User: What is the target?

Reply: It is a BolA-like protein from Caenorhabditis, possibly a single domain of it, and the binder is a nanobody. All structures and outcomes here come from computation, and none has been measured.

User: Here are the sequences.

Target: MSSPADRVKTLLEEAIKPEKLNVIDESGGCEGFKFRILIIAEAFAGKRTLQNHRIVQEALAPIMKETHALTICAYAPEKWNQMTTEDREVAGCLDLAEGI

Starting nanobody: QVQLVESGGGSVQAGGSLRLSCAASGSSFSDTMMAWFRQAPGKGREGVAVILVFAFYADAVKGRFTISQDNAKNTLYLQMNSLKPEDTAMYYCAAVTEDGTSFSLEAESAYAYWGQGTQVTVSS

This is the structural model for those sequences.
Amino acid sequence: MSSPADRVKTLLEEAIKPEKLNVIDESGGCEGFKFRILIIAEAFAGKRTLQNHRIVQEALAPIMKETHALTICAYAPEKWNQMTTEDREVAGCLDLAEGI
Amino acid sequence: QVQLVESGGGSVQAGGSLRLSCAASGSSFSDTMMAWFRQAPGKGREGVAVILVFAFYADAVKGRFTISQDNAKNTLYLQMNSLKPEDTAMYYCAAVTEDGTSFSLEAESAYAYWGQGTQVTVSS
């Protein structure tokens, strides 16, 4: 049995083939799923932030009716590697980088 | 620079319907995530609905409100059906910054562009 977070990871790995991926399940019970996602992928190179978020949401289409909220940090590897610790914190993505 | 102007507010009896519009202008608006927030008297501003690829709704409005957008007209809509007195609030259109990284109904701080609001009053 895979957890909801494992389903999210599988969908994103298959659709986007990320270099780095972390999914944190913050669901609080009966309101549906709430996820925070850090995803680093070549697919995001040269794209604006909102285009990256569209790509992630489209990959997650199979679980979206069950999903209440998403927080998405989506960057190309080159962009992510150029971001300082402070840049990542201001973006709200620093804690998602723990362990990756 | 994005400017947002809401319209369509007004007074209606409970059970009625209203359709809010938010006209957006600016050179970079075609790839935005847009949302409706509302603020009742004496309360904080709360998320109502947000849309990008999929729409997300606050539980209190699910099944009654529909968010939609027309990218060709740069316009966001909120169709409000089965209105209740509890829906009385100032309704705000909001859009994310181009460099924003976080999107949800709960992330008010992610929205950098705000309209002036349109009042919706639902009488019993």
């Amino acid at each position: 049995m895979s957890s909801p977070a494992d389903r999210v990871k599988t969908l994103l790995e298959e659709a986007i083939k990320p270099e780095k991926l972390n999914v944190i399940d913050e669901s609080g019970g009966c309101e549906g799923f709430k996820f925070r996602i850090l995803i680093i992928a070549e697919a995001f190179a040269g794209k604006r932030t909102l285009q990256n978020h569209r790509i992630v949401q489209e990959a997650l289409a199979p679980i979206m009716k069950e999903t209440h909220a998403l927080t998405i940090c989506a960057y190309a590897p080159e962009k992510w590697n150029q971001m300082t610790t402070e840049d990542r914190e201001v973006a709200g993505c620093l804690d998602l980088a723990e362990g990756i | 620079q994005v400017q947002l102007v809401e319209s369509g507010g007004g007074s209606v009896q409970a059970g009625g319907s209203l359709r809010l519009s938010c006209a957006a202008s600016g050179s970079s608006f075609s790839d935005t995530m847009m949302a409706w927030f509302r603020q009742a008297p004496g309360k904080g501003r709360e998320g109502v609905a947000v849309i990008l690829v999929f729409a997300f709704y606050a539980d209190a409005v699910k099944g009654r409100f529909t968010i939609s957008q027309d990218n060709a007209k740069n316009t966001l809509y909120l169709q409000m059906n089965s209105l209740k007195p509890e829906d009385t609030a100032m309704y705000y259109c909001a859009a994310v910054t181009e460099d924003g990284t976080s999107f949800s109904l709960e992330a008010e701080s992610a929205y950098a562009y705000w309209g002036q609001g349109t009042q919706v009053t639902v009488s019993s």

Where is the site?

Reply: It spans a target helix carrying Leu50, His53, Arg54 and Gln57, and the nearby stretch from Met64 to Leu70. The binder's CDR2 loop makes most of the starting contacts, while in CDR3, Val96 meets the target's Leu50 and Glu106 pairs with its Lys34. Both chains are numbered sequentially, without an antibody scheme. Every edit is to the binder, and each variant is compared with the working design, the best so far.

User: What happens with Asp31Leu, Val96Asp, Ser102Trp and Glu106Asp?

Reply: This variant ranks lower. It has no reliably predicted placement, so its contacts are unknown. Putting a charge beside the target's Leu50, shortening the acid that reaches its Lys34, or adding bulk near its Ile72 could each be responsible.

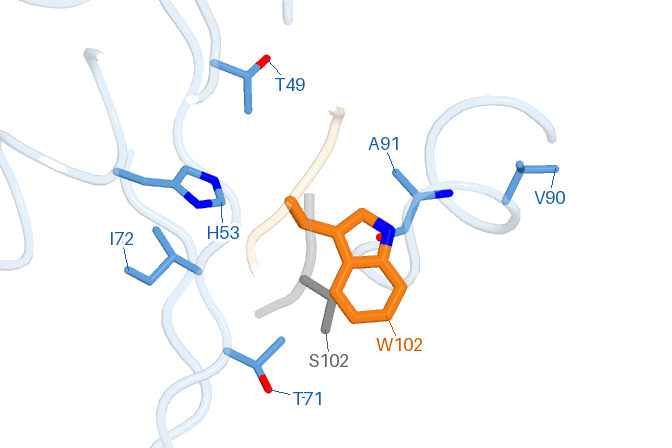
Ser102Trp near the target's His53, Thr71 and Ile72, with the old side chain gray, the new one orange and target residues blue. Only one of the repeated predictions is pictured each time, with dashes for its possible hydrogen bonds; the text follows the consensus of the predictions, so the two can differ.

User: And Met33Ala with Phe54Tyr?

Reply: The ranking hardly moves, so neither is kept. In CDR1, residue 33 only grazes the target's Leu50 either way. In CDR2, tyrosine reproduces phenylalanine's contacts with the target's Gln57, Ala61 and Met64, and its hydroxyl finds no evident partner.

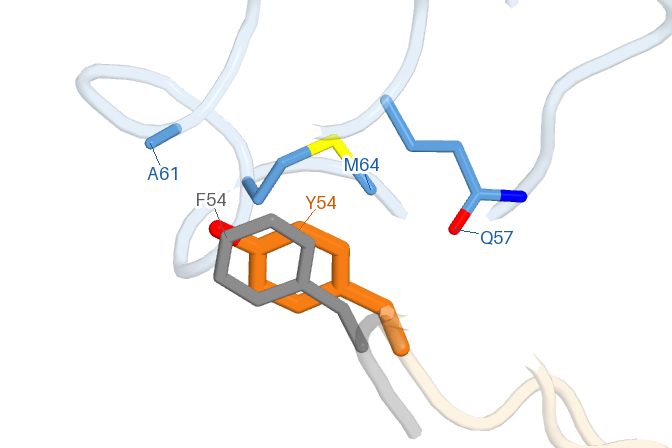
Phe54Tyr beside the target's Gln57, Ala61 and Met64.

User: What about Asp31Asn and Phe103Tyr?

Reply: They leave the ranking about level and are set aside. Residue 31 remains at the fringe, near the target's Leu50 and Arg54. In CDR3, Phe103 brushes the target's Leu70 and Thr71, whereas tyrosine rests against its His53, with no net benefit.

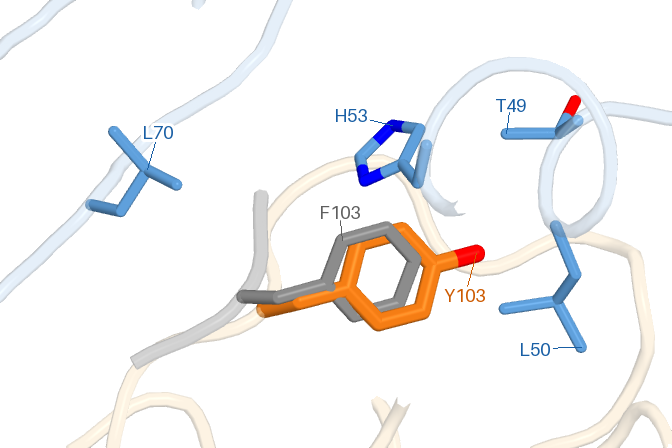
Phe103Tyr with the target's Thr49, Leu50, His53 and Leu70.

User: How do Thr32Tyr, Phe54Tyr, Val96Met and Gly100Ala fare together?

Reply: They are predicted to boost binding, and all enter the working design. The backbone of Ala100 hydrogen-bonds to the target's His53, which glycine only skimmed, and the binder's Thr101 and Met33 also engage that histidine. Tyr54 keeps the old contacts, Tyr32 stays peripheral, and Met96 gives up valine's contact with the target's Leu50, which the binder's Leu52 now reaches. CDR3 may be better seated, but no single edit can take the credit.

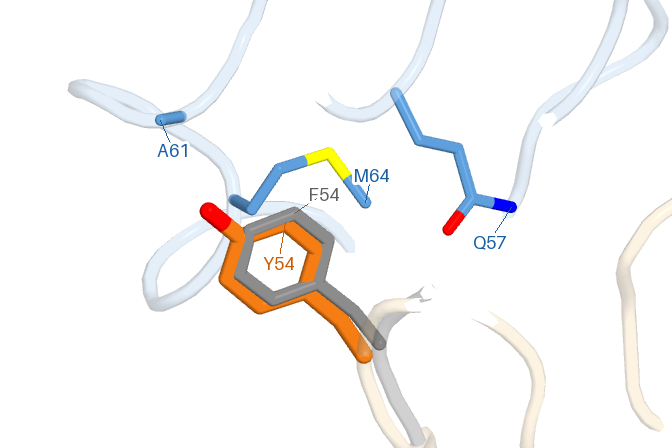
Phe54Tyr against the target's Gln57, Ala61 and Met64.

User: What does Glu98Tyr do?

Reply: It ranks lower and is dropped. This CDR3 glutamate forms a salt bridge with the target's Arg48. Tyrosine still lies against the arginine and keeps the backbone hydrogen bond to the target's Thr49, but the charge pairing goes. Either that loss or the ring's bulk could matter.

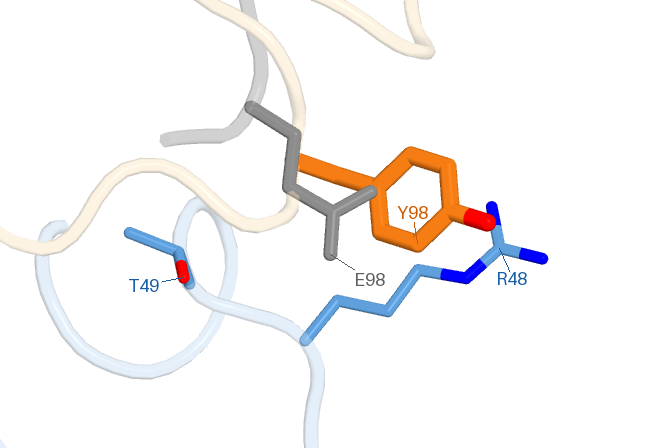
Glu98Tyr next to the target's Arg48 and Thr49.

User: And Ser30Lys with Tyr57Phe?

Reply: Predicted binding is essentially unchanged, and the working design stands. The binder's residue 30 bonds to the target's Arg54 through its backbone, which lysine does equally well. Its residue 57 loses only a glancing contact with the target's His68.

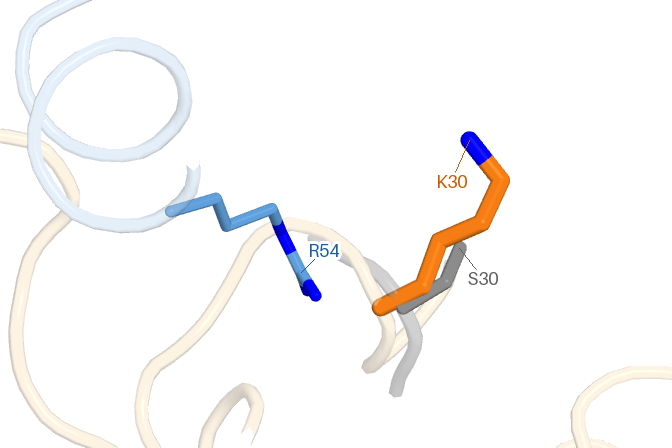
Ser30Lys beside the target's Arg54.

User: What comes of Met33Ala plus Thr101Pro?

Reply: The pair ranks higher and is carried forward. Thr101 hydrogen-bonds to the target's His53, Ile72 and Ala91; proline instead sits against Ala91 and bonds through its backbone to the target's Tyr75. Ala33 gives up methionine's packing with the target's Leu50 and His53. The pose shifts, and the binder's Asp59 gains a salt bridge to the target's Lys34 and a hydrogen bond to its His68. Proline may stiffen CDR3 usefully, though the smaller residue 33 could also make room.

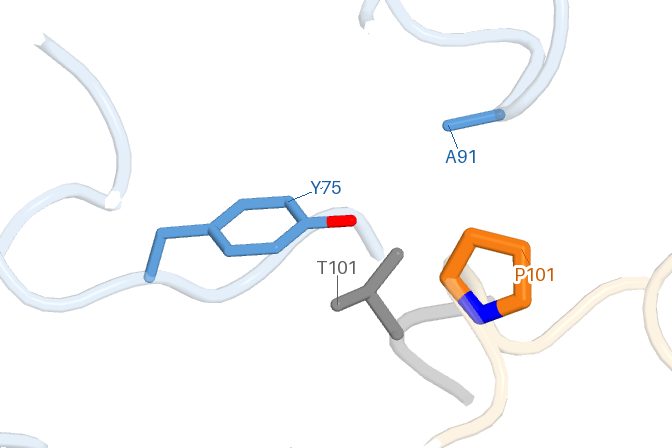
Thr101Pro with the target's Tyr75 and Ala91, the old binder laid onto the new pose.

User: How about Val53Trp and Tyr54Val?

Reply: That variant ranks far lower. The binder's Val53 and Tyr54 both hydrogen-bond through their backbones to the target's Gln57, and both bonds disappear. Trp53 loses the target's Arg54, Val54 retains only its Met64, and the binder's Asp59 loses its salt bridge. Reversing the small and large side chains probably unseats CDR2 from the helix.

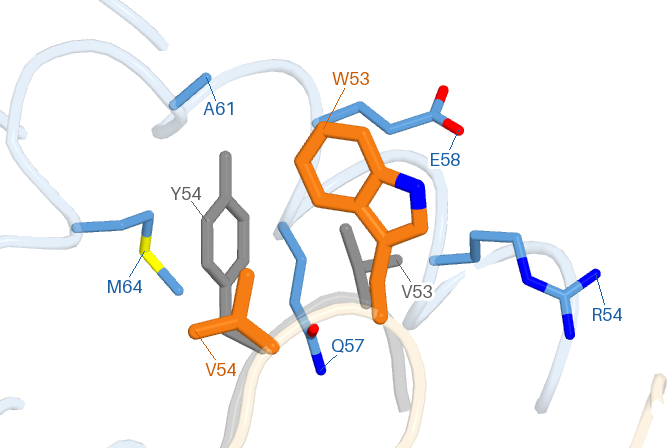
Val53Trp and Tyr54Val along the target's Arg54, Gln57, Glu58, Ala61 and Met64.

User: What of Phe56Trp with Phe103Met?

Reply: They are predicted to diminish binding sharply. Trp56 keeps the target's Met64 and Leu70, loses Ala69, and reaches Gln57 and Thr67. Met103 preserves phenylalanine's contacts with the target's His53 and Ile72. Elsewhere, salt bridges from the binder's Asp59 and Asp99 vanish, suggesting a wider disturbance that cannot be pinned on either edit.

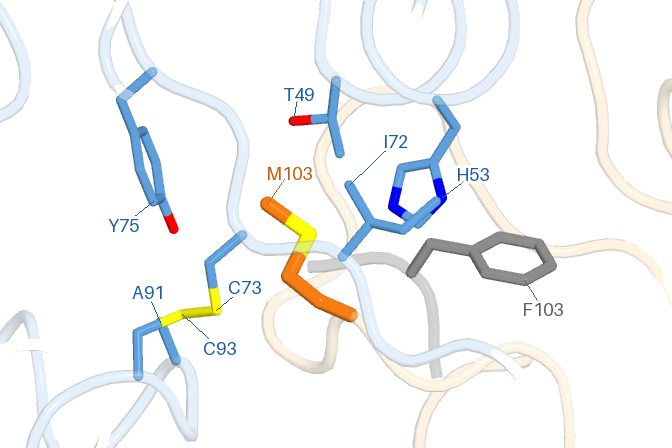
Phe103Met among the target's Thr49, His53, Ile72 and Tyr75.

User: And Met96Ile with Phe103Trp?

Reply: The ranking falls far below the working design's. Met96, by now resting on the target's Leu50, becomes an isoleucine that scarcely reaches it. Trp103 trades the target's His53 for Gln57 and loses the backbone hydrogen bond with its Ile72. The larger ring may not fit, although the isoleucine could share the blame.

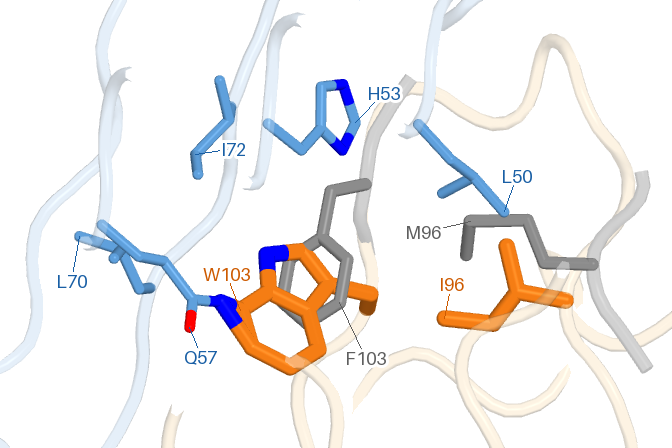
Phe103Trp and Met96Ile near the target's Leu50, His53, Gln57 and Ile72.

User: What do Tyr32Asn and Phe56Val give?

Reply: They give a much lower rank. Residue 32 is marginal in both forms. Phe56 covers the target's Met64, Ala69 and Leu70, while valine touches only its His68, and the binder's Glu106 replaces Asp59 as partner to the target's Lys34. Uncovering that hydrophobic patch is the likelier cause.

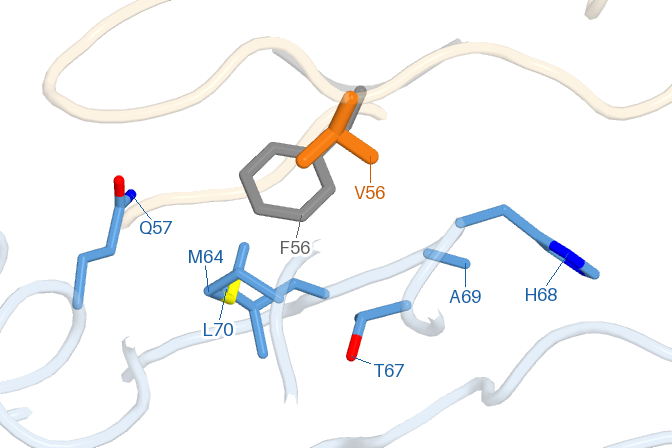
Phe56Val near the target's Met64, His68, Ala69 and Leu70.

User: What happens with Ala107Asn?

Reply: It is predicted to boost binding and joins the working design. This CDR3 alanine has no lasting contact, whereas asparagine hydrogen-bonds to the backbone of the target's Val90 and Ala91. An amide suits exposed backbone groups, and since the edit comes alone, those bonds plausibly explain the gain.

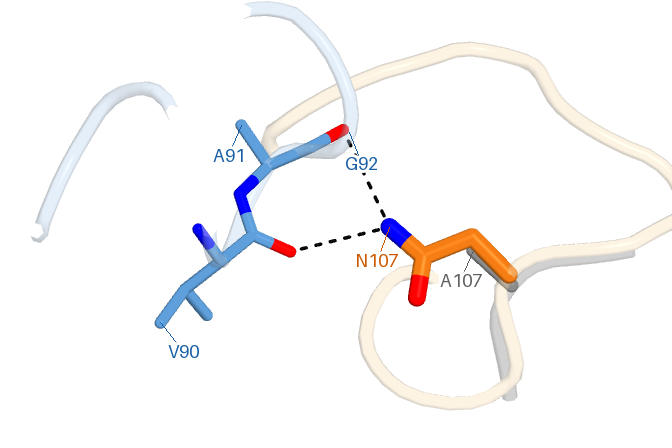
Ala107Asn beside the target's Val90, Ala91 and Gly92.

User: And Ala100Ser with Ser102Ala?

Reply: This pair ranks lower. Residue 100, whose backbone now bonds to the target's Thr49, keeps that bond as serine. Ala102 lacks the hydroxyl that bonds to the backbone of the target's Ala91 and makes only faint contacts, which probably accounts for the decline.

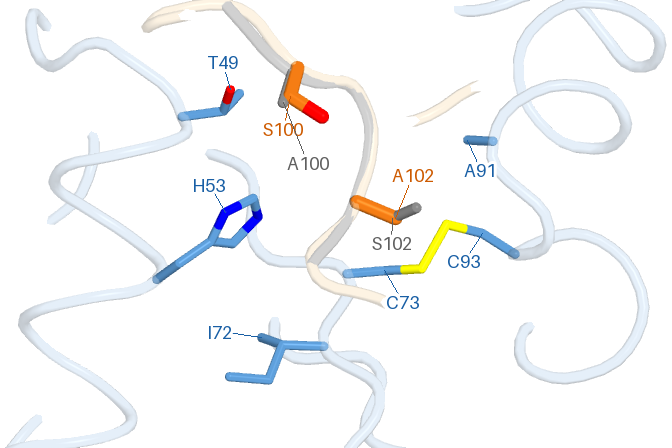
Ser102Ala and Ala100Ser near the target's Thr49, His53, Ile72 and Ala91.

User: How do Ala58Thr and Phe103Thr do?

Reply: Together they rank far lower. Residue 58 loses only a light touch on the target's His68. Thr103 keeps the target's His53 but loses both packing and backbone bonding with its Ile72, and the binder's Glu98 and Ala100 lose bonds to the helix as well.

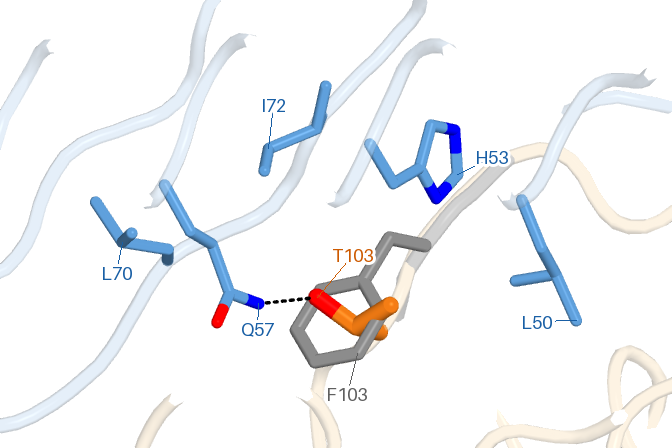
Phe103Thr with the target's Leu50, His53, Leu70 and Ile72.

User: What about Phe103Val alone?

Reply: By itself it is predicted to diminish binding greatly. Like threonine, valine holds the target's His53 and loses its Ile72, while the binder's Leu52, Glu98 and Asn107 also shed contacts. Hydrophobicity is apparently not enough: a short, branched side chain seems unable to span both residues and support the loop.

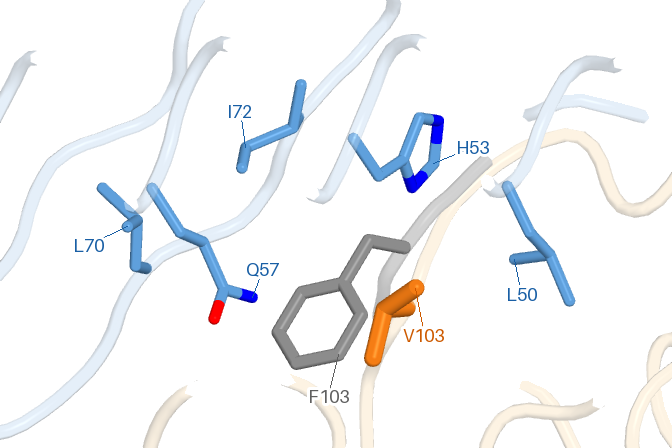
Phe103Val with the target's Leu50, His53, Leu70 and Ile72.

User: And Asn107Gly?

Reply: It ranks lower, so asparagine stays. Glycine cannot supply the side-chain hydrogen bonds to the target's Val90 and Ala91, which supports the inference that the amide is what helps here.

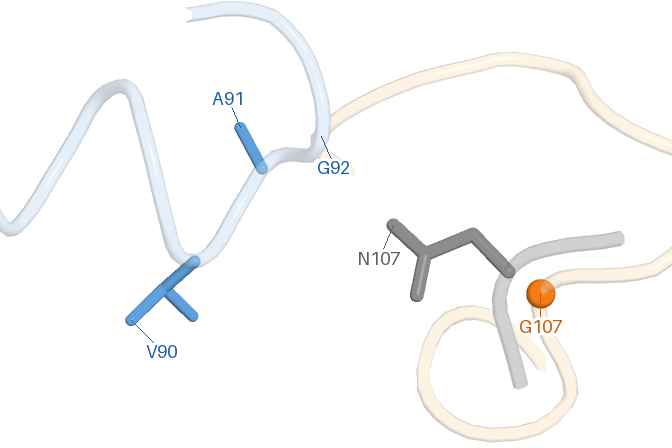
Asn107Gly beside the target's Val90, Ala91 and Gly92.

User: What is the effect of Ala58Gly and Glu108Leu?

Reply: The variant ranks higher and becomes the working design. Neither new residue holds a contact with the target, so the effect looks indirect. The binder's Tyr57 gains a backbone-to-backbone bond with the target's His68, and Phe56 extends to that histidine and the target's Gln57, though the binder's Lys62 loses a hydrogen bond. Glycine may let CDR2 settle closer, but leucine's share is unknown.

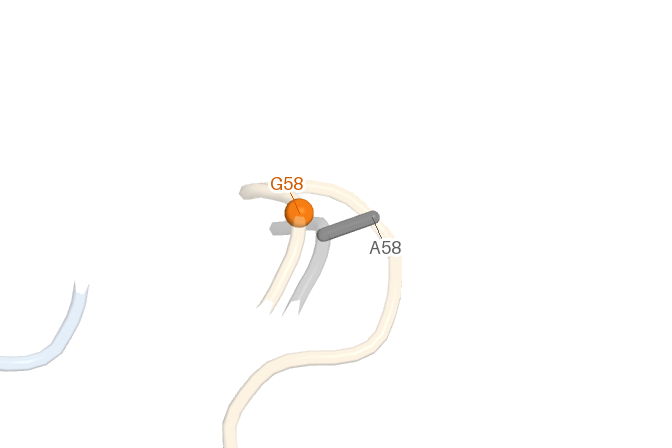
Ala58Gly, with no target residue close enough to be drawn.

User: What does Glu98Asn do?

Reply: It ranks about the same and is not adopted. Asparagine loses the salt bridge to the target's Arg48 and the packing with its Leu50, yet keeps the backbone bonds to Thr49 and Leu50. The charge therefore seems dispensable here, and tyrosine's earlier penalty may owe more to its shape.

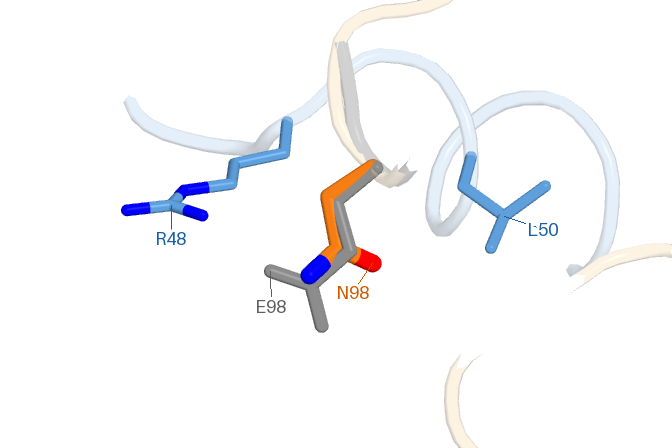
Glu98Asn near the target's Arg48 and Leu50.

User: And Leu52Phe with Tyr54Thr?

Reply: They are predicted to diminish binding and are left out. Phe52 keeps the target's Leu50, His53 and Arg54 but loses its Gln57. Thr54 only skims the target's Gln57 and Met64, and the backbone bonds from the binder's residues 53 and 54 to that glutamine are gone. The looser hold on the helix is a likely cause, with either edit possibly responsible.

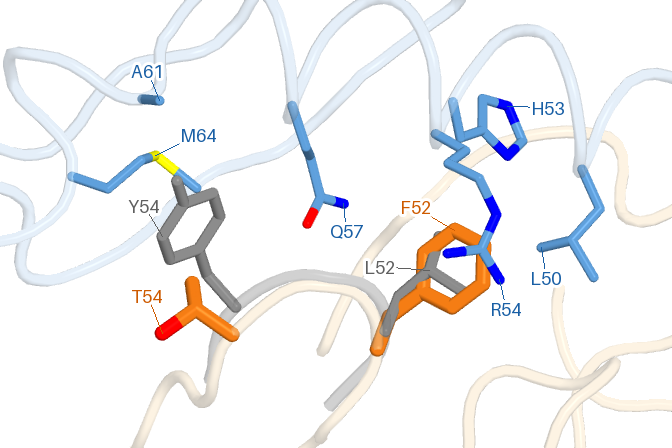
Leu52Phe and Tyr54Thr along the target's Leu50, His53, Arg54, Gln57 and Met64.

User: Which design is best overall?

Reply: It is the one carrying Thr32Tyr, Met33Ala, Phe54Tyr, Ala58Gly, Val96Met, Gly100Ala, Thr101Pro, Ala107Asn and Glu108Leu. It ranks far higher than the start, and its interface is predicted with confidence.

Final nanobody: QVQLVESGGGSVQAGGSLRLSCAASGSSFSDYAMAWFRQAPGKGREGVAVILVYAFYGDAVKGRFTISQDNAKNTLYLQMNSLKPEDTAMYYCAAMTEDAPSFSLENLSAYAYWGQGTQVTVSS

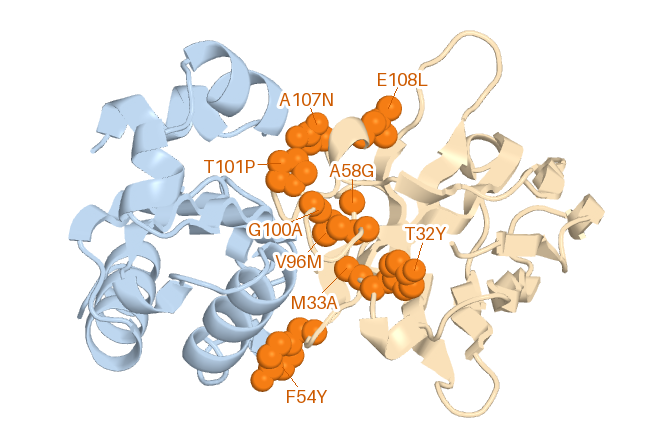
The final complex, with the target pale blue, the binder pale orange and side chains that differ from the start as orange spheres.

User: So what does this target want from a binder?

Reply: The predictions favor a CDR2 that fits closely along the helix: Leu52, a compact Val53 and either phenylalanine or tyrosine at 54, with backbone bonds to the target's Gln57. Phe56 covers the hydrophobic patch around the target's Met64 and Leu70, and Asp59 pairs with its Lys34.

In CDR3 they favor Phe103, spanning the target's His53 and Ile72, and the small polar side chains of Ser102 and Asn107, which bond to the target's backbone around Ala91. Position 98 accepts glutamate or asparagine, its backbone meeting the target's Thr49 and Leu50. Pro101 and Gly58 belong to favored variants, though neither is tested alone.

The clearest thing to avoid is a short, branched residue at 103. Variants that shrink the rings at 54 or 56, put tryptophan at 53, 56 or 103, or strip the hydroxyl from 102 also rank lower, always with other edits alongside. Tyrosine at 98 and glycine at 107 are each disfavored on their own.